# Tuning a minibinder against starvation-inducible DNA-binding protein

The starting design is an 80-residue helical minibinder that lays its fourth helix against starvation-inducible DNA-binding protein. Every structure and binding effect described here is computed rather than measured.

Target sequence: MKINIGLSQDTLKQVNDLLNAFLADQHVLYIKTRKYHWNVAGPSFLEYHEFFESQYKQLEAAIDEVAERIRTLGGRPLSTMEDFLKNTSLKEDKSAEVKTADMFQRLLDDHEQTIRELREDINKCEELEDAGTADFLTALMEAHEKMAWMLRKYLS

Starting binder: GEYERFREEMARELPAIMQNPELRAEFLEIQGDFKAELAEHGGTPDDAAAIDANPEMRFALLIFPRKFRALVYSLARANQ

The two are predicted to dock like this:
């Protein structure tokens, strides 16, 4: 059944493509944040352990909302690890050992890259006259900005 | 078009990436993935106008430039 909500099929495809790219980034970022949650050690361990947990829980909720937005717009969300790795601009952290400061820096870099890409996607949605997706992505961008600020404070 | 502008950006940034062996290897991998994705839709990276005009190739055009720019950021940080 084709959806009839005032956006062309071409517009729906373009919006779903950028949502899927973001969904891929979210999965990689989620796994990296969980990796650091599992592996952080040393002084302030409990604080960092709980901090990383709070961030990956926010990412988990965002992942579900993005996938369901894609479905709402008639698209099919990416759903395999292979698809996420193929379509992310973020890099996995394959290091066996990661210093705590590097955990924060690598997550900060990823959140900042995500924020820059979200700004582009919001502008594209506005050009396509999809105000709903522009607003949806703006809320997510603000959440990433707050997560980045928190990470940045640990590095100061 | 958009891909044509990106090719100009890539031409400016690529020489420095190619001098770094690790980043060069990463670039060749993402370029290979991009070429394979284009080939699935009957395209090649040499025809920017065809890529810019084809909606089936737009997803690859979203991803490849973003991966390339991530390498540019990695190089900038390595030089700090």
């Amino acid at each position: 059944m084709k959806i009839n909500i005032g956006l062309s099929q071409d517009t729906l495809k373009q919006v779903n493509d950028l949502l899927n790219a973001f969904l891929a980034d979210q999965h990689v970022l989620y796994i990296k944040t969980r990796k650091y949650h599992w592996n952080v050690a040393g002084p302030s361990f409990l604080e960092y352990h709980e901090f990383f947990e709070s961030q990956y829980k926010q990412l988990e909720a965002a992942i579900d909302e993005v996938a369901e937005r894609i479905r709402t717009l008639g698209g099919r969300p990416l759903s395999t690890m292979e698809d996420f790795l193929k379509n992310t601009s973020l890099k996995e952290d394959k290091s066996a050992e990661v210093k705590t400061a590097d955990m924060f820096q690598r997550l900060l870099d990823d959140h900042e890259q995500t924020i820059r890409e979200l700004r582009e996607d919001i502008n594209k949605c506005e050009e396509l006259e999809d105000a709903g997706t522009a607003d949806f992505l703006t809320a997510l961008m603000e959440a990433h900005e707050k997560m980045a600020w928190m990470l940045r404070k640990y590095l100061s | 078009g958009e891909y044509e502008r990106f090719r100009e950006e890539m031409a400016r940034e690529l020489p420095a990436i190619m001098q770094n062996p690790e980043l060069r290897a990463e670039f060749l991998e993402i370029q290979g993935d991009f070429k394979a994705e284009l080939a699935e839709h009957g395209g090649t990276p040499d025809d920017a106008a065809a890529i810019d005009a084809n909606p089936e190739m737009r997803f690859a055009l979203l991803i490849f430039p973003r991966k390339f720019r991530a390498l540019v950021y990695s190089l900038a940080r390595a030089n700090q």

Along helix 4, binder R58, R66 and R77 pair with target carboxylates, F59, L62, I63 and Y73 provide packing, and K67 hydrogen-bonds to the target backbone. From helix 2, binder E26 and E37 reach target K91 and K86, respectively. Each round makes replacements in the parent sequence, meaning the best binder so far.

## Round 1: R66->V

Binder R66, in helix 4, rests against target E117 and forms salt bridges with E120 and D121. In silico, R66->V should sharply lower affinity. No reliable pose emerges, probably because valine has neither the reach nor the charge for this acidic patch. The parent sequence stays.

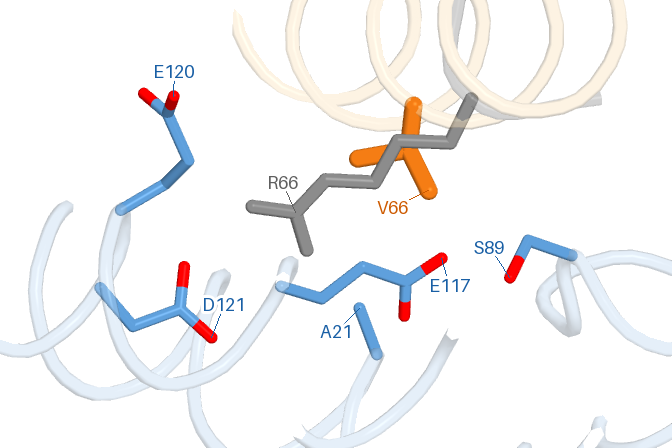
R66->V near target E117, E120 and D121, with the old side chain gray, the new one orange and target residues blue. These views use one predicted model apiece and draw its polar contacts as dashes; the text counts only contacts that most of the models share.

## Round 2: I63->Y

Binder I63, about a turn earlier, sits against target N87. The I63->Y variant is predicted to bind worse. Its placement is uncertain, but the larger ring may not fit the space isoleucine occupies. We keep I63.

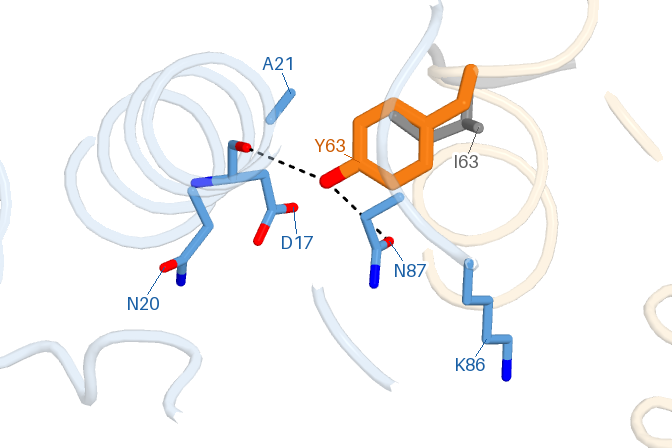
I63->Y beside target A21, K86 and N87.

## Round 3: R58->Y

Early in helix 4, binder R58 pairs with target D10 and lies against Q14. According to the prediction, R58->Y makes the binder worse at holding the target. There is no dependable pose to inspect. Tyrosine might still pack here, but it cannot replace the ion pair, and R58 remains.

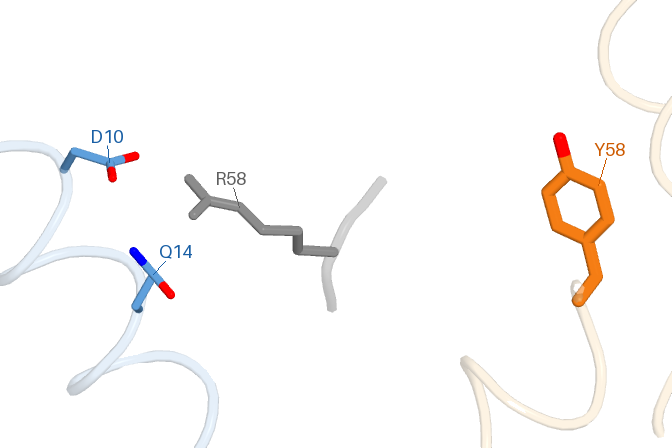
R58->Y overlaid on the parent's pose, with target D10 and Q14.

## Round 4: R58->L, R66->Q, Y73->E

In the parent sequence, R58 engages target D10 and Q14, R66 meets the acidic patch, and Y73 leans on target R116. Following these replacements, the complex is predicted to be far less stable. The binder finds no clear seat. Losing two cations while adding an acid plausibly suits this carboxylate-rich face poorly, though the effects cannot be separated. None is kept.

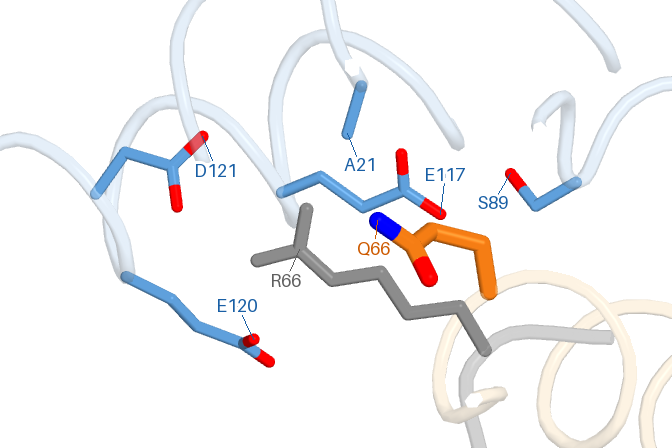
R66->Q superposed on the parent's pose, near target E117, E120 and D121.

## Round 5: R77->N

Near the end of helix 4, binder R77 touches target Q105 and forms a salt bridge with D109. As modelled, R77->N leaves the binder about as sticky as before. Asparagine only grazes target D109, which suggests that this salt bridge adds little net stability, as is common for exposed ion pairs. The parent sequence retains R77.

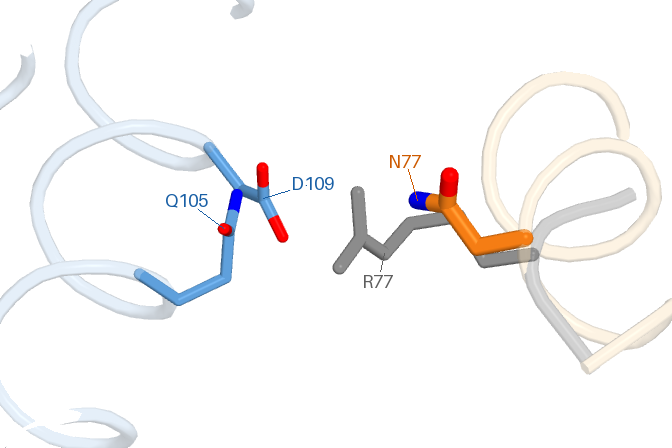
R77->N with target Q105 and D109.

## Round 6: R58->S

Here serine replaces the arginine that reaches target D10 and Q14. For R58->S, predicted binding is much lower, and no convincing pose forms. Serine gives up both charge and bulk, which may be why the penalty exceeds that of tyrosine. R58 stays.

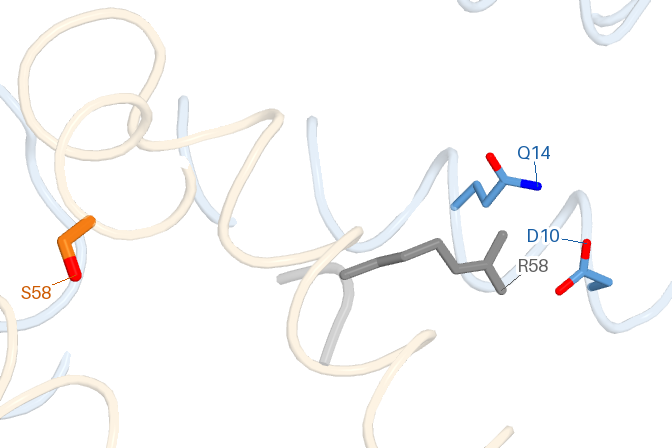
R58->S placed on the parent's pose, beside target D10 and Q14.

## Round 7: R58->K, R66->A, A70->E

Binder R58 and R66 hold their acidic partners, while A70, also in helix 4, just brushes target S89 and Q113. In silico, these replacements should greatly lower affinity. The new contacts cannot be assigned. Lysine preserves the charge at 58, but alanine removes it at 66, and glutamate at 70 may repel the acidic patch; any of the three could contribute. The parent sequence stands.

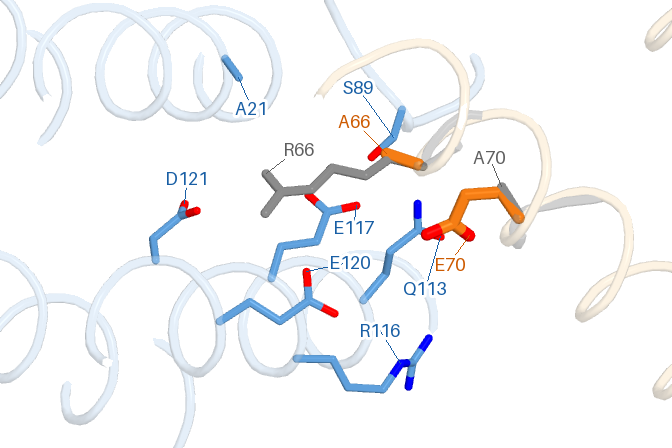
R66->A and A70->E overlaid on the parent's pose, near target S89, Q113, E117 and D121.

## Round 8: R66->S

A small polar residue replaces the arginine bridging target E120 and D121. The R66->S variant is expected to bind far worse. It has no well-defined pose. Taken with valine, this suggests that a short neutral side chain is inadequate here, whether polar or greasy. We keep R66.

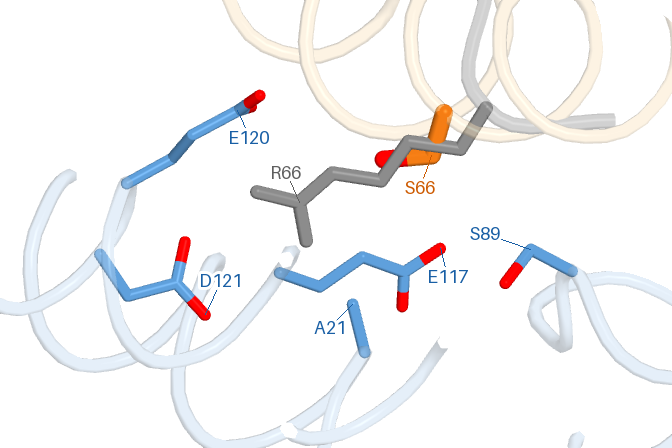
R66->S facing target E117, E120 and D121.

## Round 9: E26->N, K67->P, R77->H

Binder E26 pairs with target K91, K67 hydrogen-bonds to the backbone of target K86, and R77 meets target Q105 and D109. According to the prediction, this combination makes the binder much worse at holding the target. Its position is unresolved. Proline inside helix 4 is a natural suspect, since it lacks the amide hydrogen a helix needs, but it is not tested alone. All three are dropped.

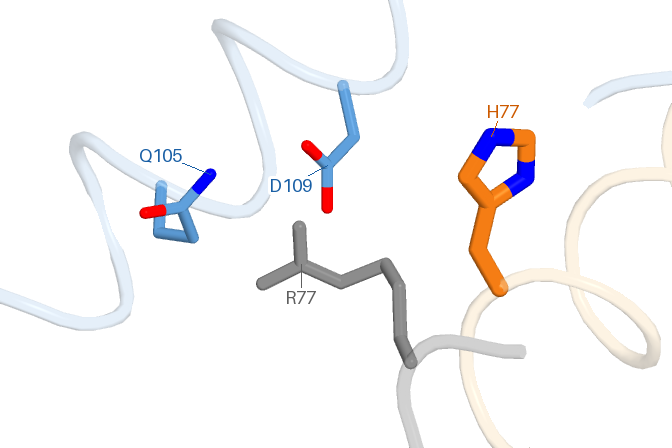
R77->H superposed on the parent's pose, with target Q105 and D109.

## Round 10: E26->Q, F59->L, R66->V

Binder F59 lies against target D17 and N87, while E26 pairs with target K91 and R66 with the acidic patch. Following these replacements, the modelled complex is far less stable and has no trustworthy geometry. R66->V already carries a large penalty alone, so we learn little about the other two. The parent sequence is unchanged.

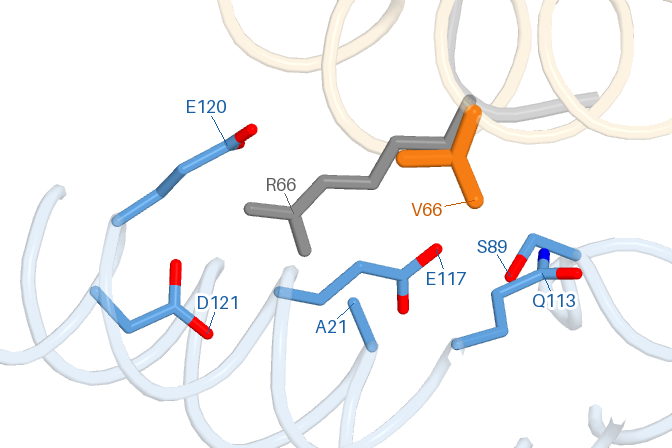
R66->V placed on the parent's pose, near target E117, E120 and D121.

## Round 11: R58->L, I63->N, R77->Q

These helix 4 residues contact target D10 and Q14, N87, and Q105 and D109, respectively. For this trio, computed binding is lower. The docking is too uncertain to read, but lost charge at 58 and lost hydrophobic packing at 63 are both plausible causes. Nothing carries forward.

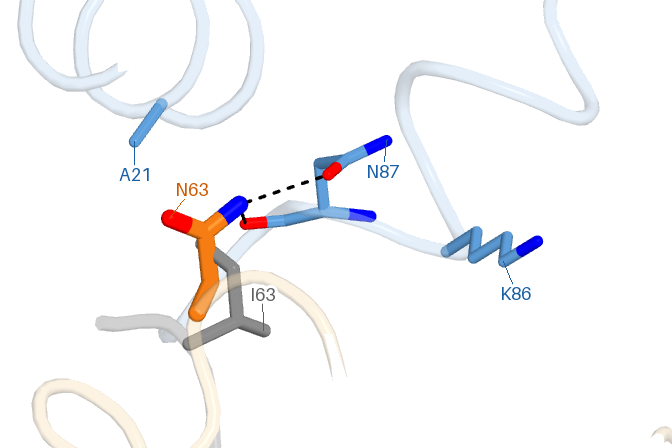
I63->N beside target A21, K86 and N87.

## Round 12: A50->Q

Binder A50 sits in helix 3 and makes no persistent contact with the target. In silico, A50->Q should raise affinity. Glutamine makes no lasting contact either, and binder L62 loses its packing against target A21, so the contacts do not explain the gain. Q50 joins the parent sequence.

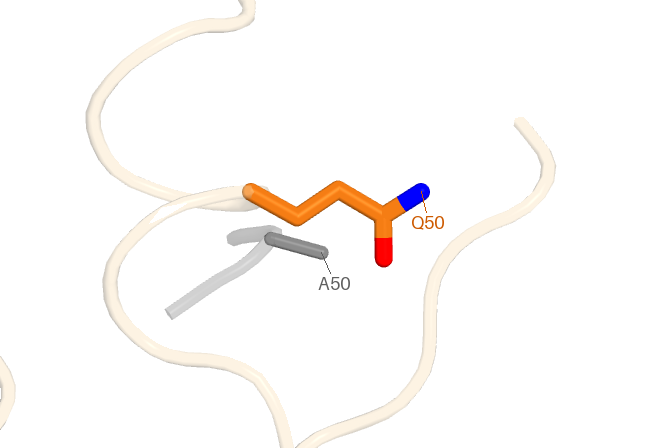
A50->Q, with no target residue close enough to draw.

## Round 13: E40->R, P65->S, S74->D

Binder E40 is in helix 2, P65 and S74 are in helix 4, and none touches the target consistently. This variant is predicted to bind far better, and it becomes the parent sequence.

Binder D74 now forms a salt bridge with K91 in a target loop. S65 has no steady partner, and R40 sits near target K86, a like-charge pairing that would not ordinarily help. Elsewhere, binder E2 pairs with target K124, I63 and R66 both settle against target A21, and R66 gives up target E120. The new ion pairs may contribute, and removing proline may let helix 4 seat better, but no single replacement can take the credit.

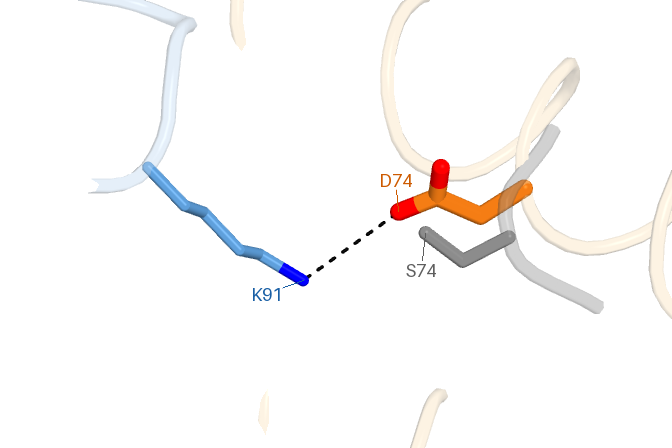
S74->D with target K91.

## Round 14: A49->E

Binder A49, in helix 3, has no regular partner on the target. According to the prediction, A49->E leaves the binder about as good at holding the target. Glutamate also stays out of steady contact, which probably explains the indifference. The parent sequence keeps A49.

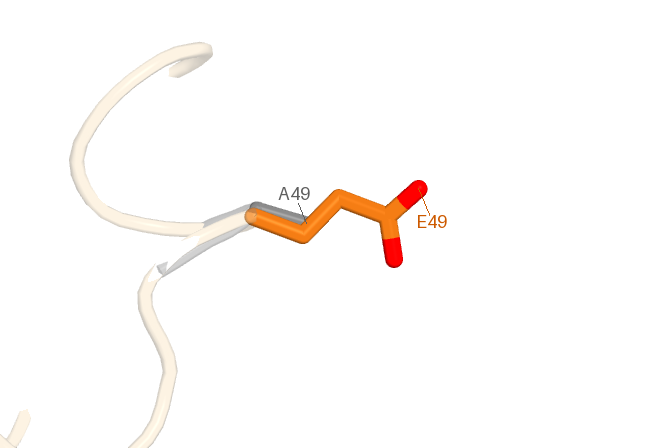
A49->E, with no target residue near enough to show.

## Round 15: E26->D, E37->G, F59->I

Binder E26 and E37 pair with target K91 and K86, and F59 spans target D17 and N87. Following these replacements, the complex is expected to be much less stable.

Binder D26 keeps its salt bridge, G37 loses contact, and I59 retains only target D17. I63 and R66 lift off target A21, and R40 is no longer close to target K86. The missing ion pair, a helix loosened by glycine and the loss of the ring could each disturb the fit. The parent sequence stays.

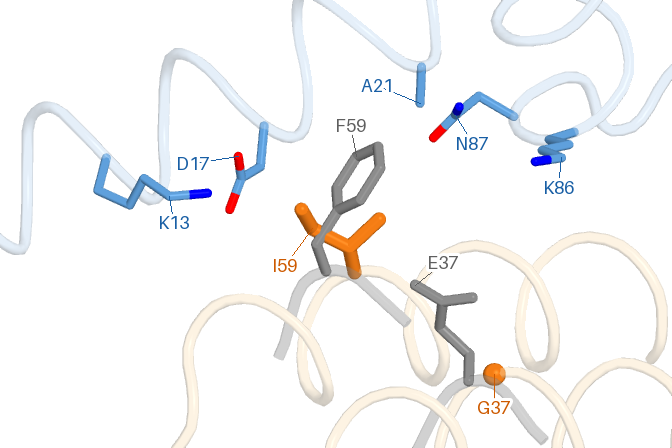
F59->I and E37->G near target D17, K86 and N87.

## Round 16: E37->D, R66->M, K67->N

In the current parent sequence, R66 rests on target A21 and E117 and forms salt bridges with D25, E117 and D121. Binder E37 pairs with target K86, while K67 bonds to that residue's backbone and touches target S89. As modelled, these replacements render the binder far less sticky, with no credible pose. Methionine offers length without charge, which may be insufficient, although shortening the side chains at 37 and 67 could also matter. None is retained.

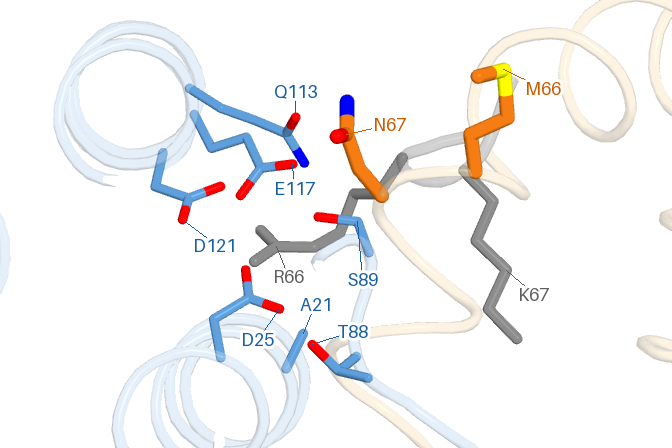
R66->M and K67->N overlaid on the parent's pose, near target D25, S89, E117 and D121.

## Round 17: R66->P

Proline replaces the arginine linking target D25, E117 and D121. For R66->P, predicted binding is much lower. The binder cannot be placed reliably. As with valine and serine, lost charge and reach are the likely cause, perhaps compounded by helix distortion. R66 stays.

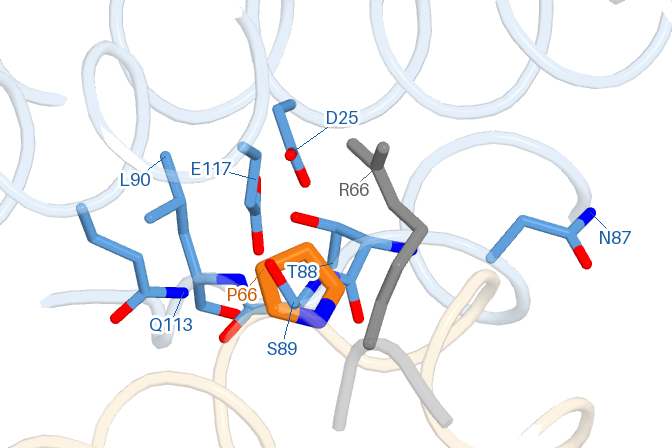
R66->P superposed on the parent's pose, near target D25, S89 and E117.

## The resulting design and what the target wants

The best design comes from round 13 and carries E40->R, A50->Q, P65->S and S74->D. It is predicted to bind far better than the start, with a confidently modelled interface.

Final binder: GEYERFREEMARELPAIMQNPELRAEFLEIQGDFKAELARHGGTPDDAAQIDANPEMRFALLIFSRKFRALVYDLARANQ

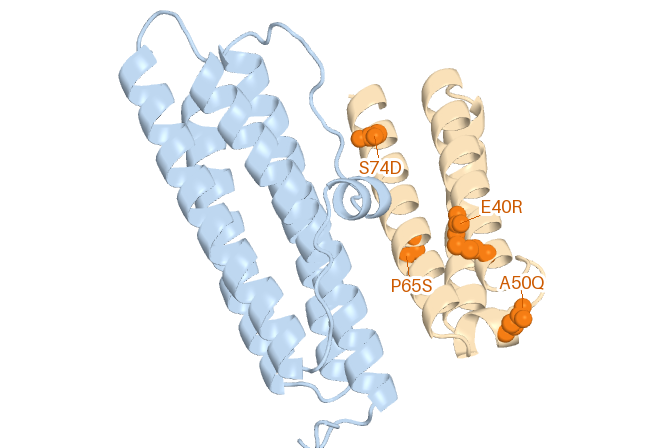
The final complex, with the target pale blue, the binder pale orange and side chains that differ from the start as orange spheres.

The predictions favor a helix that presents long, positive side chains to the target's acids. The clearest cases are binder R66, facing target D25, E117 and D121, and binder R58, facing target D10. Every variant that replaces either fares worse, whereas R77 tolerates asparagine.

Between those anchors, the favored design packs hydrophobic F59, L62 and I63 against target D17, L18, A21 and N87. Isoleucine is preferred to tyrosine at 63; F59 is changed only in combinations, and L62 is untested. Around this core, binder acids meet target lysines: E26 and D74 with K91, E37 with K86, and E2 with K124. Binder K67 holds the target backbone and Y73 rests on target R116, though none of these surrounding contacts is tested alone.

The predictions argue against short or neutral residues at 58 and 66, a bulky ring at 63 and, more tentatively, proline in the middle of helix 4. They also favor exploring positions outside the existing contacts, since every retained replacement is at a site that began with no steady partner on the target.